# Reshaping a minibinder for a Kazal-like domain

Our target is a Kazal-like domain-containing protein from Atherinomorphae, possibly just one domain of it.

Target sequence: MKTCTHGAMCVVKNDKPVCECTEACTLISDPVCGSDGQSYRSPCEMRAMGCTLQKDIRIQHKGPCGESKHCRTHIKVKGHA

Starting minibinder: NMSLKEAKRIFKEKFEKIIKILGKESVGFMSFLLSIYQKLSSLLSYDQREEFQKFFREVVESYINN

The two are predicted to dock like this:
């Protein structure tokens, strides 16, 4: 029996068990930032890459990585007044 | 019917081109790599696909970690 990980599906091809990362992704753009620190065009593509790289990659947040456009430094009061 | 050697060669060629165009943090970088991988993998026999996947993983992770 062949064990498949990271979302791969075990299928029999040519009388041999193989693991396939066969998720078909739609062309819908839904960017996400993966827990690996890489941006993906969609959750589907993130899962497919995780399967292919044999890594657990989860959605860290919606939108591309690096959406930290705001430095969160208490800017409201600091240098203005 | 594509040989494993040829698939590796083509992937490296396209990979080297894409890293000159896109940074590894760009939104399209990983998706483009996956697209190339999936296309080439579909041309290989299932016995060769496991080795090609290993090759892909080694190349991509080496670049990202550097």
């Amino acid at each position: 029996m062949k064990t498949c990980t990271h979302g791969a599906m075990c299928v029999v091809k040519n009388d041999k068990p193989v693991c396939e990362c066969t998720e078909a992704c739609t062309l819908i753009s839904d960017p996400v930032c993966g827990s690996d620190g890489q941006s993906y065009r969609s959750p589907c593509e993130m899962r497919a890459m995780g399967c292919t790289l044999q890594k657990d990659i989860r959605i860290q947040h919606k939108g591309p990585c690096g959406e930290s456009k705001h430095c969160r430094t208490h800017i409201k009061v600091k240098g203005h007044a | 019917n594509m040989s494993l050697k040829e698939a590796k060669r083509i992937f490296k060629e396209k990979f080297e081109k894409i890293i000159k165009i896109l940074g590894k943090e760009s939104v399209g970088f990983m998706s483009f790599l996956l697209s190339i991988y999936q296309k080439l993998s579909s041309l290989l026999s299932y016995d060769q696909r496991e080795e090609f996947q290993k090759f892909f993983r080694e190349v991509v992770e080496s670049y990202i970690n550097n």

Every structure and binding outcome here comes from prediction, and none from measurement.

The starting design meets the target with its second and third helices. Binder M30, L34, Y37, F56 and V60 cover a patch formed by target Y40, A48, M49, T52 and L53. Binder S31 hydrogen bonds to target R41 and E45, Q53 to the target T52 backbone, and R57 to target Q54. Each trial modifies the template, meaning the best design so far.

## Trial 1

What should we expect from Y to F at position 37 and I to L at position 64?

Result: Binding is likely comparable to the template. Binder F37 still rests on target T52, and L64 on target Q38, so the tyrosine hydroxyl seems dispensable. We keep the starting design.

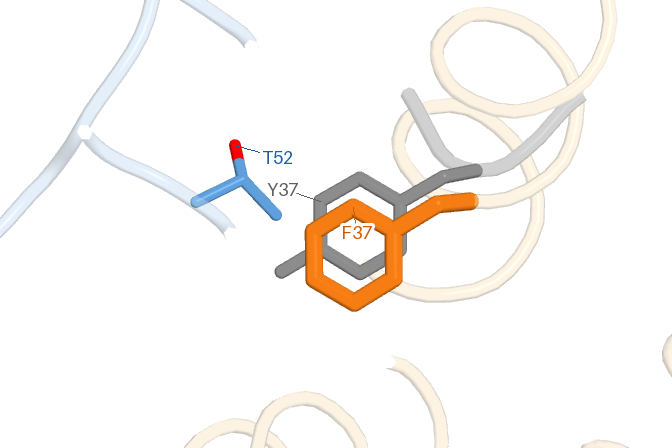
Y to F at position 37 beside target T52, with the old side chain gray, the new one orange and target residues blue. In every panel, a dashed line is a polar contact in that particular model; the text goes by what most predictions agree on, which may be fewer bonds.

## Trial 2

How do N to S at position 1, K to E at 5, S to H at 41 and Y to Q at 46 look?

Result: Promising, as predicted binding improves, and this becomes the template. Binder Y46 lay against target K13 and hydrogen bonded to target E20, whereas Q46 only grazes that lysine. The other three positions make no lasting contact. Binder Q38 newly meets target E23, but the contacts do not clearly explain the gain.

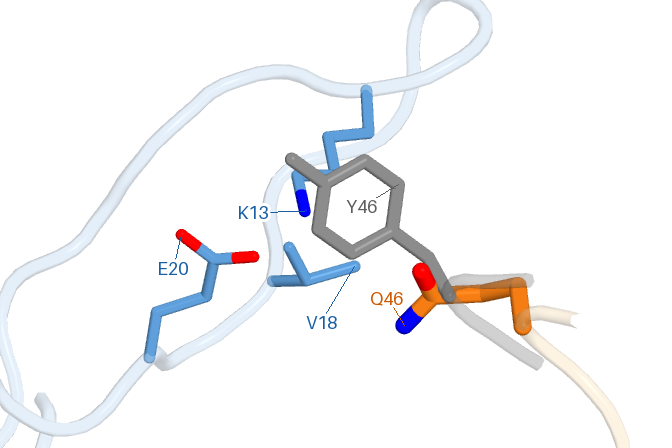
Y to Q at position 46, with target K13, V18 and E20.

## Trial 3

Does binding improve with V to A at position 27, F to S at 32 and R to K at 49?

Result: No, predicted binding is on a par, and the template stays. Binder V27 touched target S39, R41 and P64, while A27 just brushes target S39. Binder K49 avoids the arginine's close approach to the like-charged target K13, perhaps compensating. Position 32 remains off the interface.

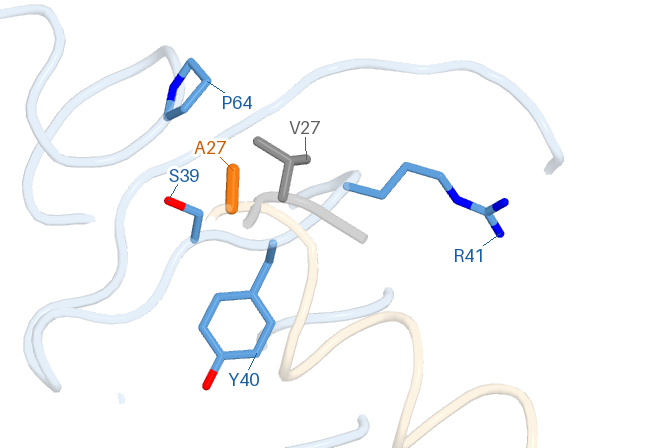
V to A at position 27, with target S39, Y40, R41 and P64.

## Trial 4

What follows from S to L at position 26, S to R at 31 and Y to S at 37?

Result: Binding is likely much impaired, with no reliable placement of the binder. Binder S31 sat against target R41 and bonded to target E45, so an arginine there may bring crowding and repulsion. Serine at binder position 37 also removes the ring that covered target T52. We discard the set.

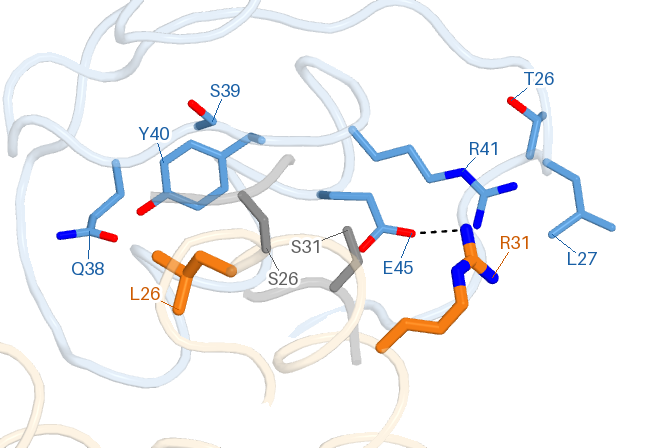
S to R at position 31 and S to L at 26, with target residues including S39, R41 and E45.

## Trial 5

How does binding look with S to D at position 26 and L to Y at 33?

Result: Poor; predicted binding deteriorates, so neither is kept. Binder S26 lightly touched target S39, and L33 target M49, but neither replacement holds a contact. Such faint losses say little about the cause.

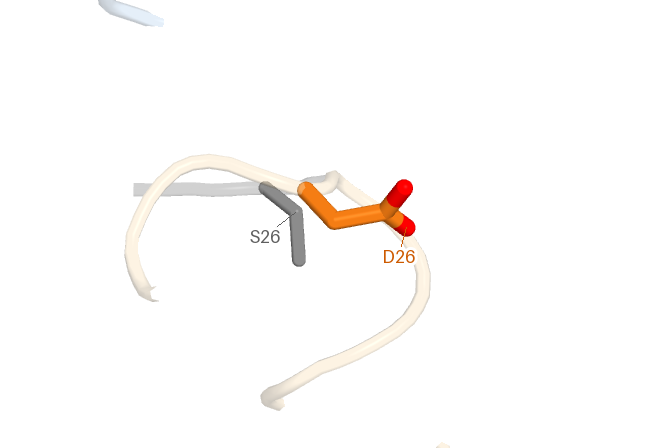
S to D at position 26, with no target residue near enough to draw.

## Trial 6

Do Q to R at position 38, V to E at 60 and E to Q at 61 help?

Result: No, the model finds them level with the template, which stands. Binder R38 moves its hydrogen bond from the backbone of target T22 to that of target E23. Binder E60 retains contact with target L53 and adds a salt bridge to target K55, while Q61 drifts from both. The new charge pair brings no evident net benefit.

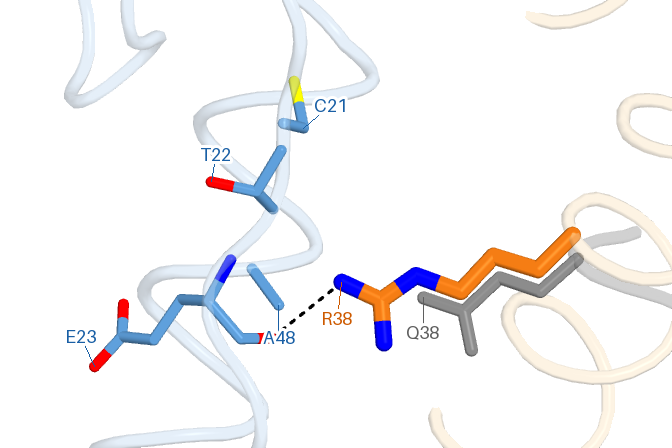
Q to R at position 38, with target C21, T22, E23 and A48.

## Trial 7

What do we expect of Q to Y at position 38, F to Q at 56 and E to Y at 61?

Result: Binding is likely impaired, and the template remains. Binder Y38 reaches target C21 and T52, and Y61 lies against target L53 and K55. However, binder F56 covered target M49, T52 and L53, where Q56 offers only a hydrogen bond to the threonine. Binder R57 also loses its bond to target Q54. Losing the central ring plausibly outweighs the additions.

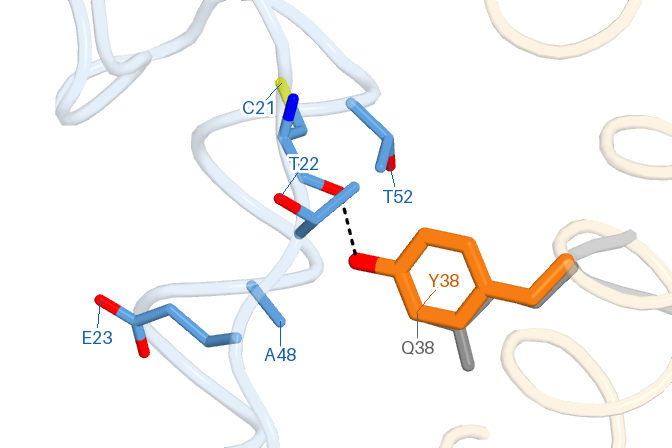
Q to Y at position 38, with target C21, T22, E23, A48 and T52.

## Trial 8

How do L to V at position 34, Q to Y at 53 and R to E at 57 look?

Result: Very poor; predicted binding falls sharply and the docking becomes uncertain, so we drop them. Three contacts are at stake together: binder L34 with target A48 and M49, Q53 with the target T52 backbone, and R57 with target L53 and Q54. We cannot single out a cause.

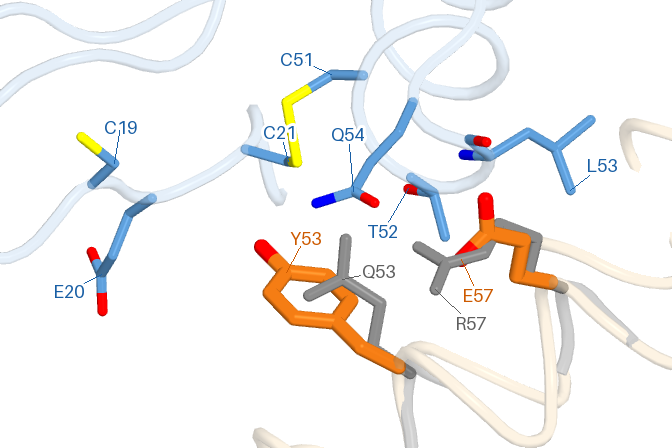
Q to Y at position 53 and R to E at 57, overlaid on the template's pose near target C51, T52, L53 and Q54.

## Trial 9

Is binding improved by K to Y at position 24, E to D at 25, Q to E at 38 and R to Y at 57?

Result: No, predicted binding declines steeply, without a dependable complex, and all are dropped. Binder positions 24 and 25 hardly touched the target. Likelier causes are losing binder R57's hold on target L53 and Q54, or placing an acid at binder position 38 beside the acidic target E23.

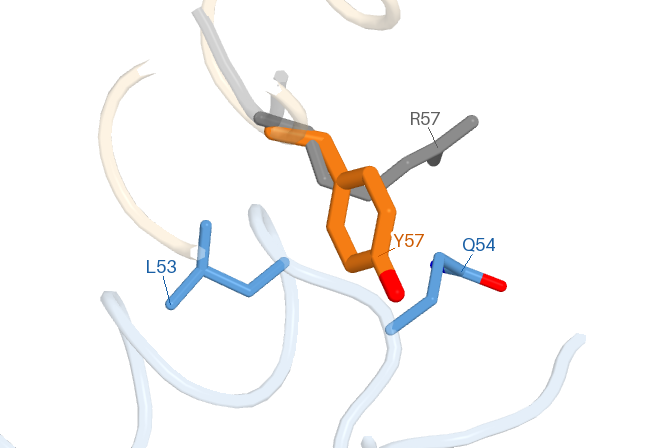
R to Y at position 57, with target L53 and Q54.

## Trial 10

What comes of S to T at position 31, L to M at 34, R to S at 57 and V to G at 60?

Result: Binding is likely far weaker, with no trustworthy arrangement, so the template holds. Binder S57 and G60 remove much of the side chain that covered target L53, and glycine can loosen a helix. The milder changes at binder positions 31 and 34, facing target E45 and M49, may also contribute.

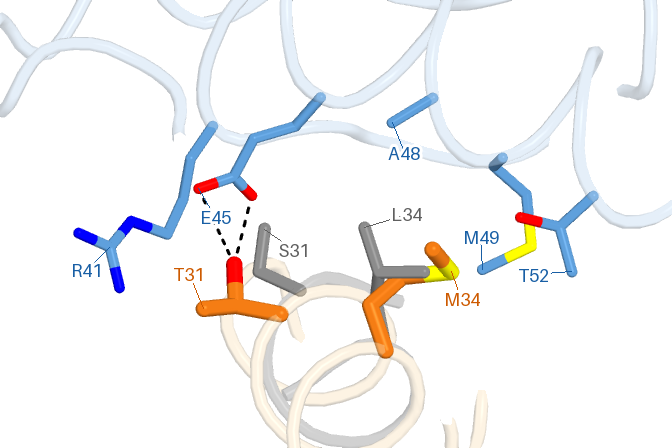
L to M at position 34 and S to T at 31, with target R41, E45, A48, M49 and T52.

## Trial 11

How do M to V at position 30, S to D at 31, L to T at 34 and R to L at 57 look?

Result: Very poor; predicted binding drops heavily, the binder finds no convincing seat, and nothing carries forward. Binder M30 and L34 flanked target M49, and shorter, branched residues probably cannot fill that space. Binder D31 would put an acid next to target E45, and L57 cannot hydrogen bond through its side chain.

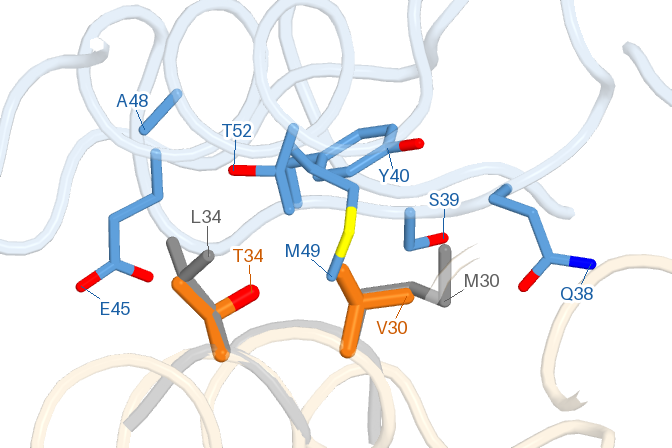
M to V at position 30 and L to T at 34, overlaid on the template's pose near target Y40, A48 and M49.

## Trial 12

Do K to R at position 24, S to N at 31, R to G at 57 and I to L at 64 improve matters?

Result: No, predicted binding declines, and we keep the template. Binder N31 bonds to the target R41 backbone but loses the serine's bond to target E45. Binder G57 scarcely reaches target L53 and gives up target Q54. These losses seem to outweigh binder L64's firmer contact with target Q38 and a new salt bridge from binder E61 to target K55.

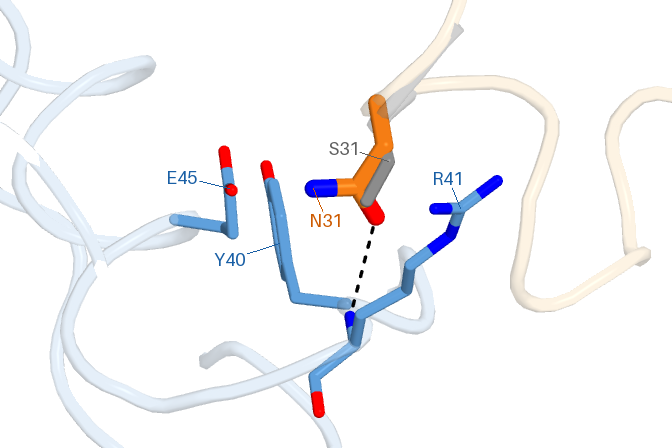
S to N at position 31, with target Y40, R41 and E45.

## Trial 13

What should we expect from K to M at position 24, Y to F at 37, Q to R at 38 and F to Y at 56?

Result: Binding is likely comparable, leaving the template in place. Binder Y56 loses target M49 but still covers target T52 and L53, adding a hydrogen bond to the threonine. Binder L33 now meets target M49, while F37 and R38 behave as in trials 1 and 6. Either ring appears workable at position 56.

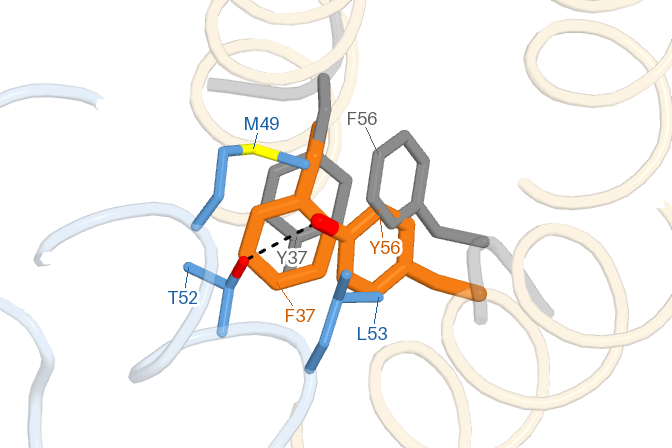
F to Y at position 56 and Y to F at 37, with target M49, T52 and L53.

## Trial 14

How do E to D at position 25, L to F at 33, R to A at 57 and E to D at 61 look?

Result: Poor; computed binding weakens, and the set is dropped. Binder A57 still touches target L53 but cannot bond to target Q54, while D25 and F33 lose their faint contacts. Binder D61 pairs with target K55, yet once more that salt bridge comes without an overall gain.

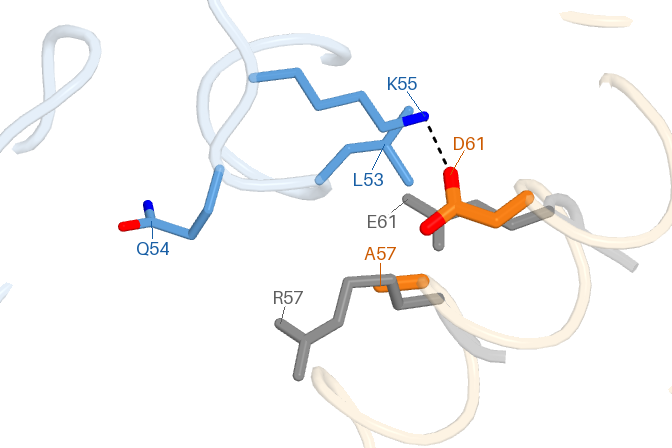
R to A at position 57 and E to D at 61, with target L53, Q54 and K55.

## Trial 15

Is binding better with S to N at position 26, L to I at 34 and Q to N at 53?

Result: No, it is predicted to decline, so the template stands. Binder I34 preserves the contacts with target A48 and M49. Binder N53, one carbon shorter than glutamine, loses the bond to the target T52 backbone, suggesting that reach matters. Binder N26 also leaves target S39, and V27 leaves target R41.

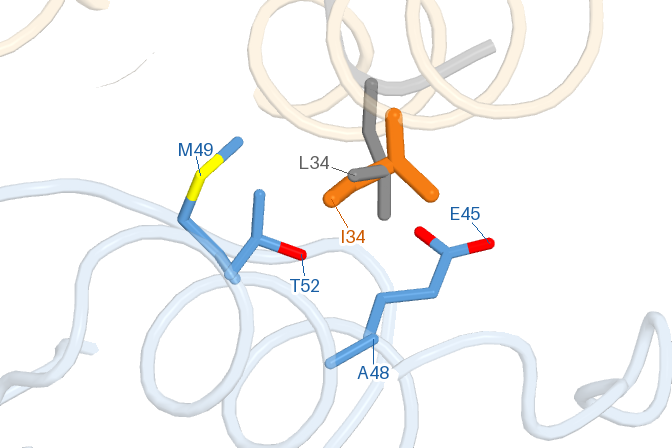
L to I at position 34, with target E45, A48, M49 and T52.

## Trial 16

What follows from G to D at position 28, E to L at 61 and I to L at 64?

Result: Binding is likely improved, and all three enter the template. Binder D28 forms a salt bridge with target R41 where glycine made no contact. Binder L61 settles against target L53 and K55, which glutamate only skimmed, and L64 sits more firmly on target Q38. Binder R57 shifts its hydrogen bond from target Q54 to the target L53 backbone. Added charge pairing and nonpolar contact may both help.

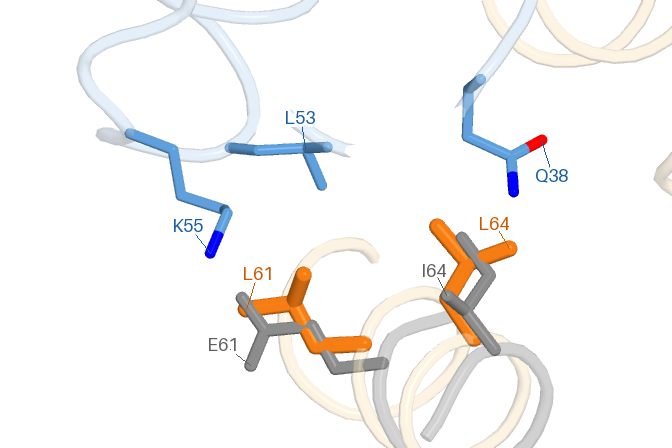
E to L at position 61 and I to L at 64, with target Q38, L53 and K55.

## Trial 17

How do D to N at position 28 and F to E at 56 look?

Result: Very poor; predicted binding falls drastically, with no credible docking, and we keep neither. Binder N28 lacks the charge to pair with target R41, but earlier templates managed with glycine there. That points toward binder E56, which would put a charge against the largely nonpolar surface of target M49, T52 and L53.

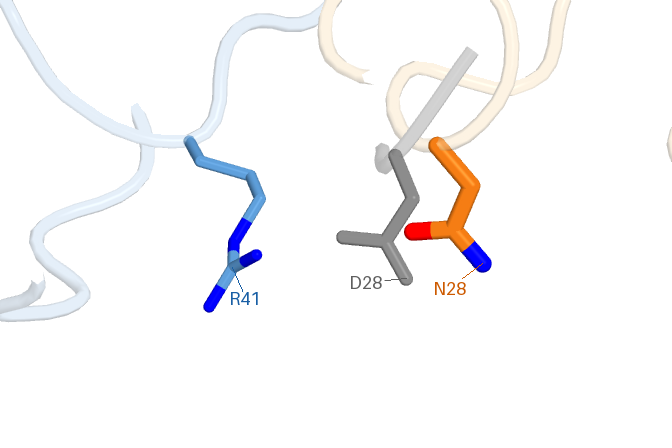
D to N at position 28, overlaid on the template's pose beside target R41.

## Trial 18

Does binding improve with V to A at position 27 and S to P at 45?

Result: Yes, predicted binding improves, giving a new template. Binder V27 touched target P31, S39 and P64, whereas A27 nestles against target S39, Y40 and R41. The backbones of binder K24 and E25 gain hydrogen bonds to target Q38 and S39, so the smaller residue may let this loop approach. Binder P45 makes no contact but could stiffen its own loop. The same alanine brought no net gain in trial 3, so context seems to matter.

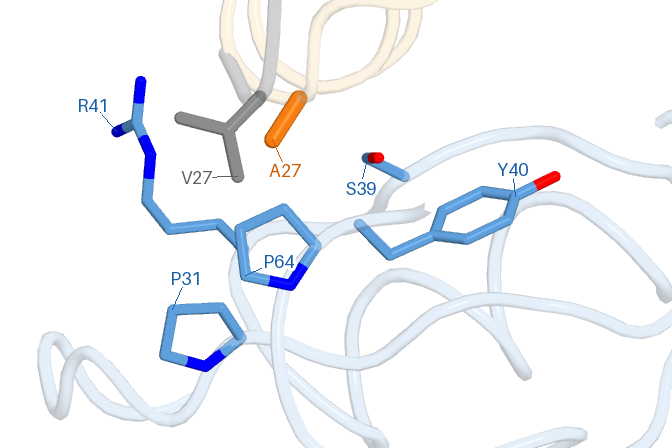
V to A at position 27, with target P31, S39, Y40, R41 and P64.

## Trial 19

What do we expect from G to P at position 23, E to G at 25 and R to K at 49?

Result: Binding is likely improved, and all three are kept. Binder G25 retains the backbone-to-backbone bond with target S39, though a second bond to that serine goes, as does binder K24's bond to target Q38. Binder K49 avoids the like charge of target K13, and P23 makes no contact. Less repulsion or a better loop shape may help, but the contacts leave this unsettled.

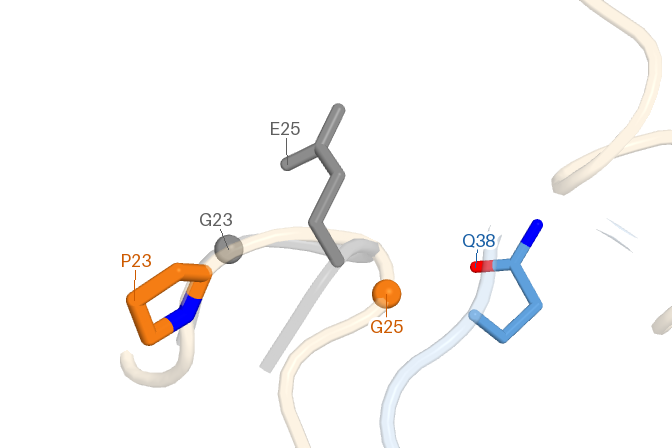
E to G at position 25 and G to P at 23, with target Q38.

## What the target wants

The design from trial 19 is the best overall, with a confidently modelled interface and predicted binding far better than at the start.

Final sequence: SMSLEEAKRIFKEKFEKIIKILPKGSADFMSFLLSIYQKLHSLLPQDQKEEFQKFFREVVLSYLNN

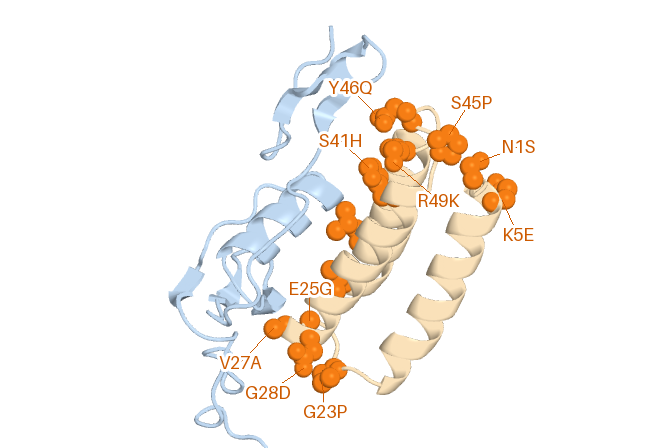
The final complex, with the target pale blue, the binder pale orange and side chains that differ from the start as orange spheres.

Because changes came in groups, each position's preference is an inference. The predictions favor nonpolar cover for target Y40, A48, M49, T52 and L53, supplied by binder M30, L34, V60 and aromatic rings at 37 and 56. Binder L61 and L64 extend that cover to target K55 and Q38.

Around this patch, they favor polar side chains of suitable reach: binder S31 for target E45, Q53 for the target C51 and T52 backbone, and R57 for target L53. Small binder residues at 25 and 27 suit the target strand around S39. Binder D28 arrives with an improvement, though its salt bridge is not among the final design's contacts.

The predictions argue against swapping the ring at binder position 56 for glutamine or glutamate, and every set that replaces binder S31, L34, Q53 or R57 fares worse. They also give little reason to chase a salt bridge with target K55, or to add aromatic bulk at binder position 33.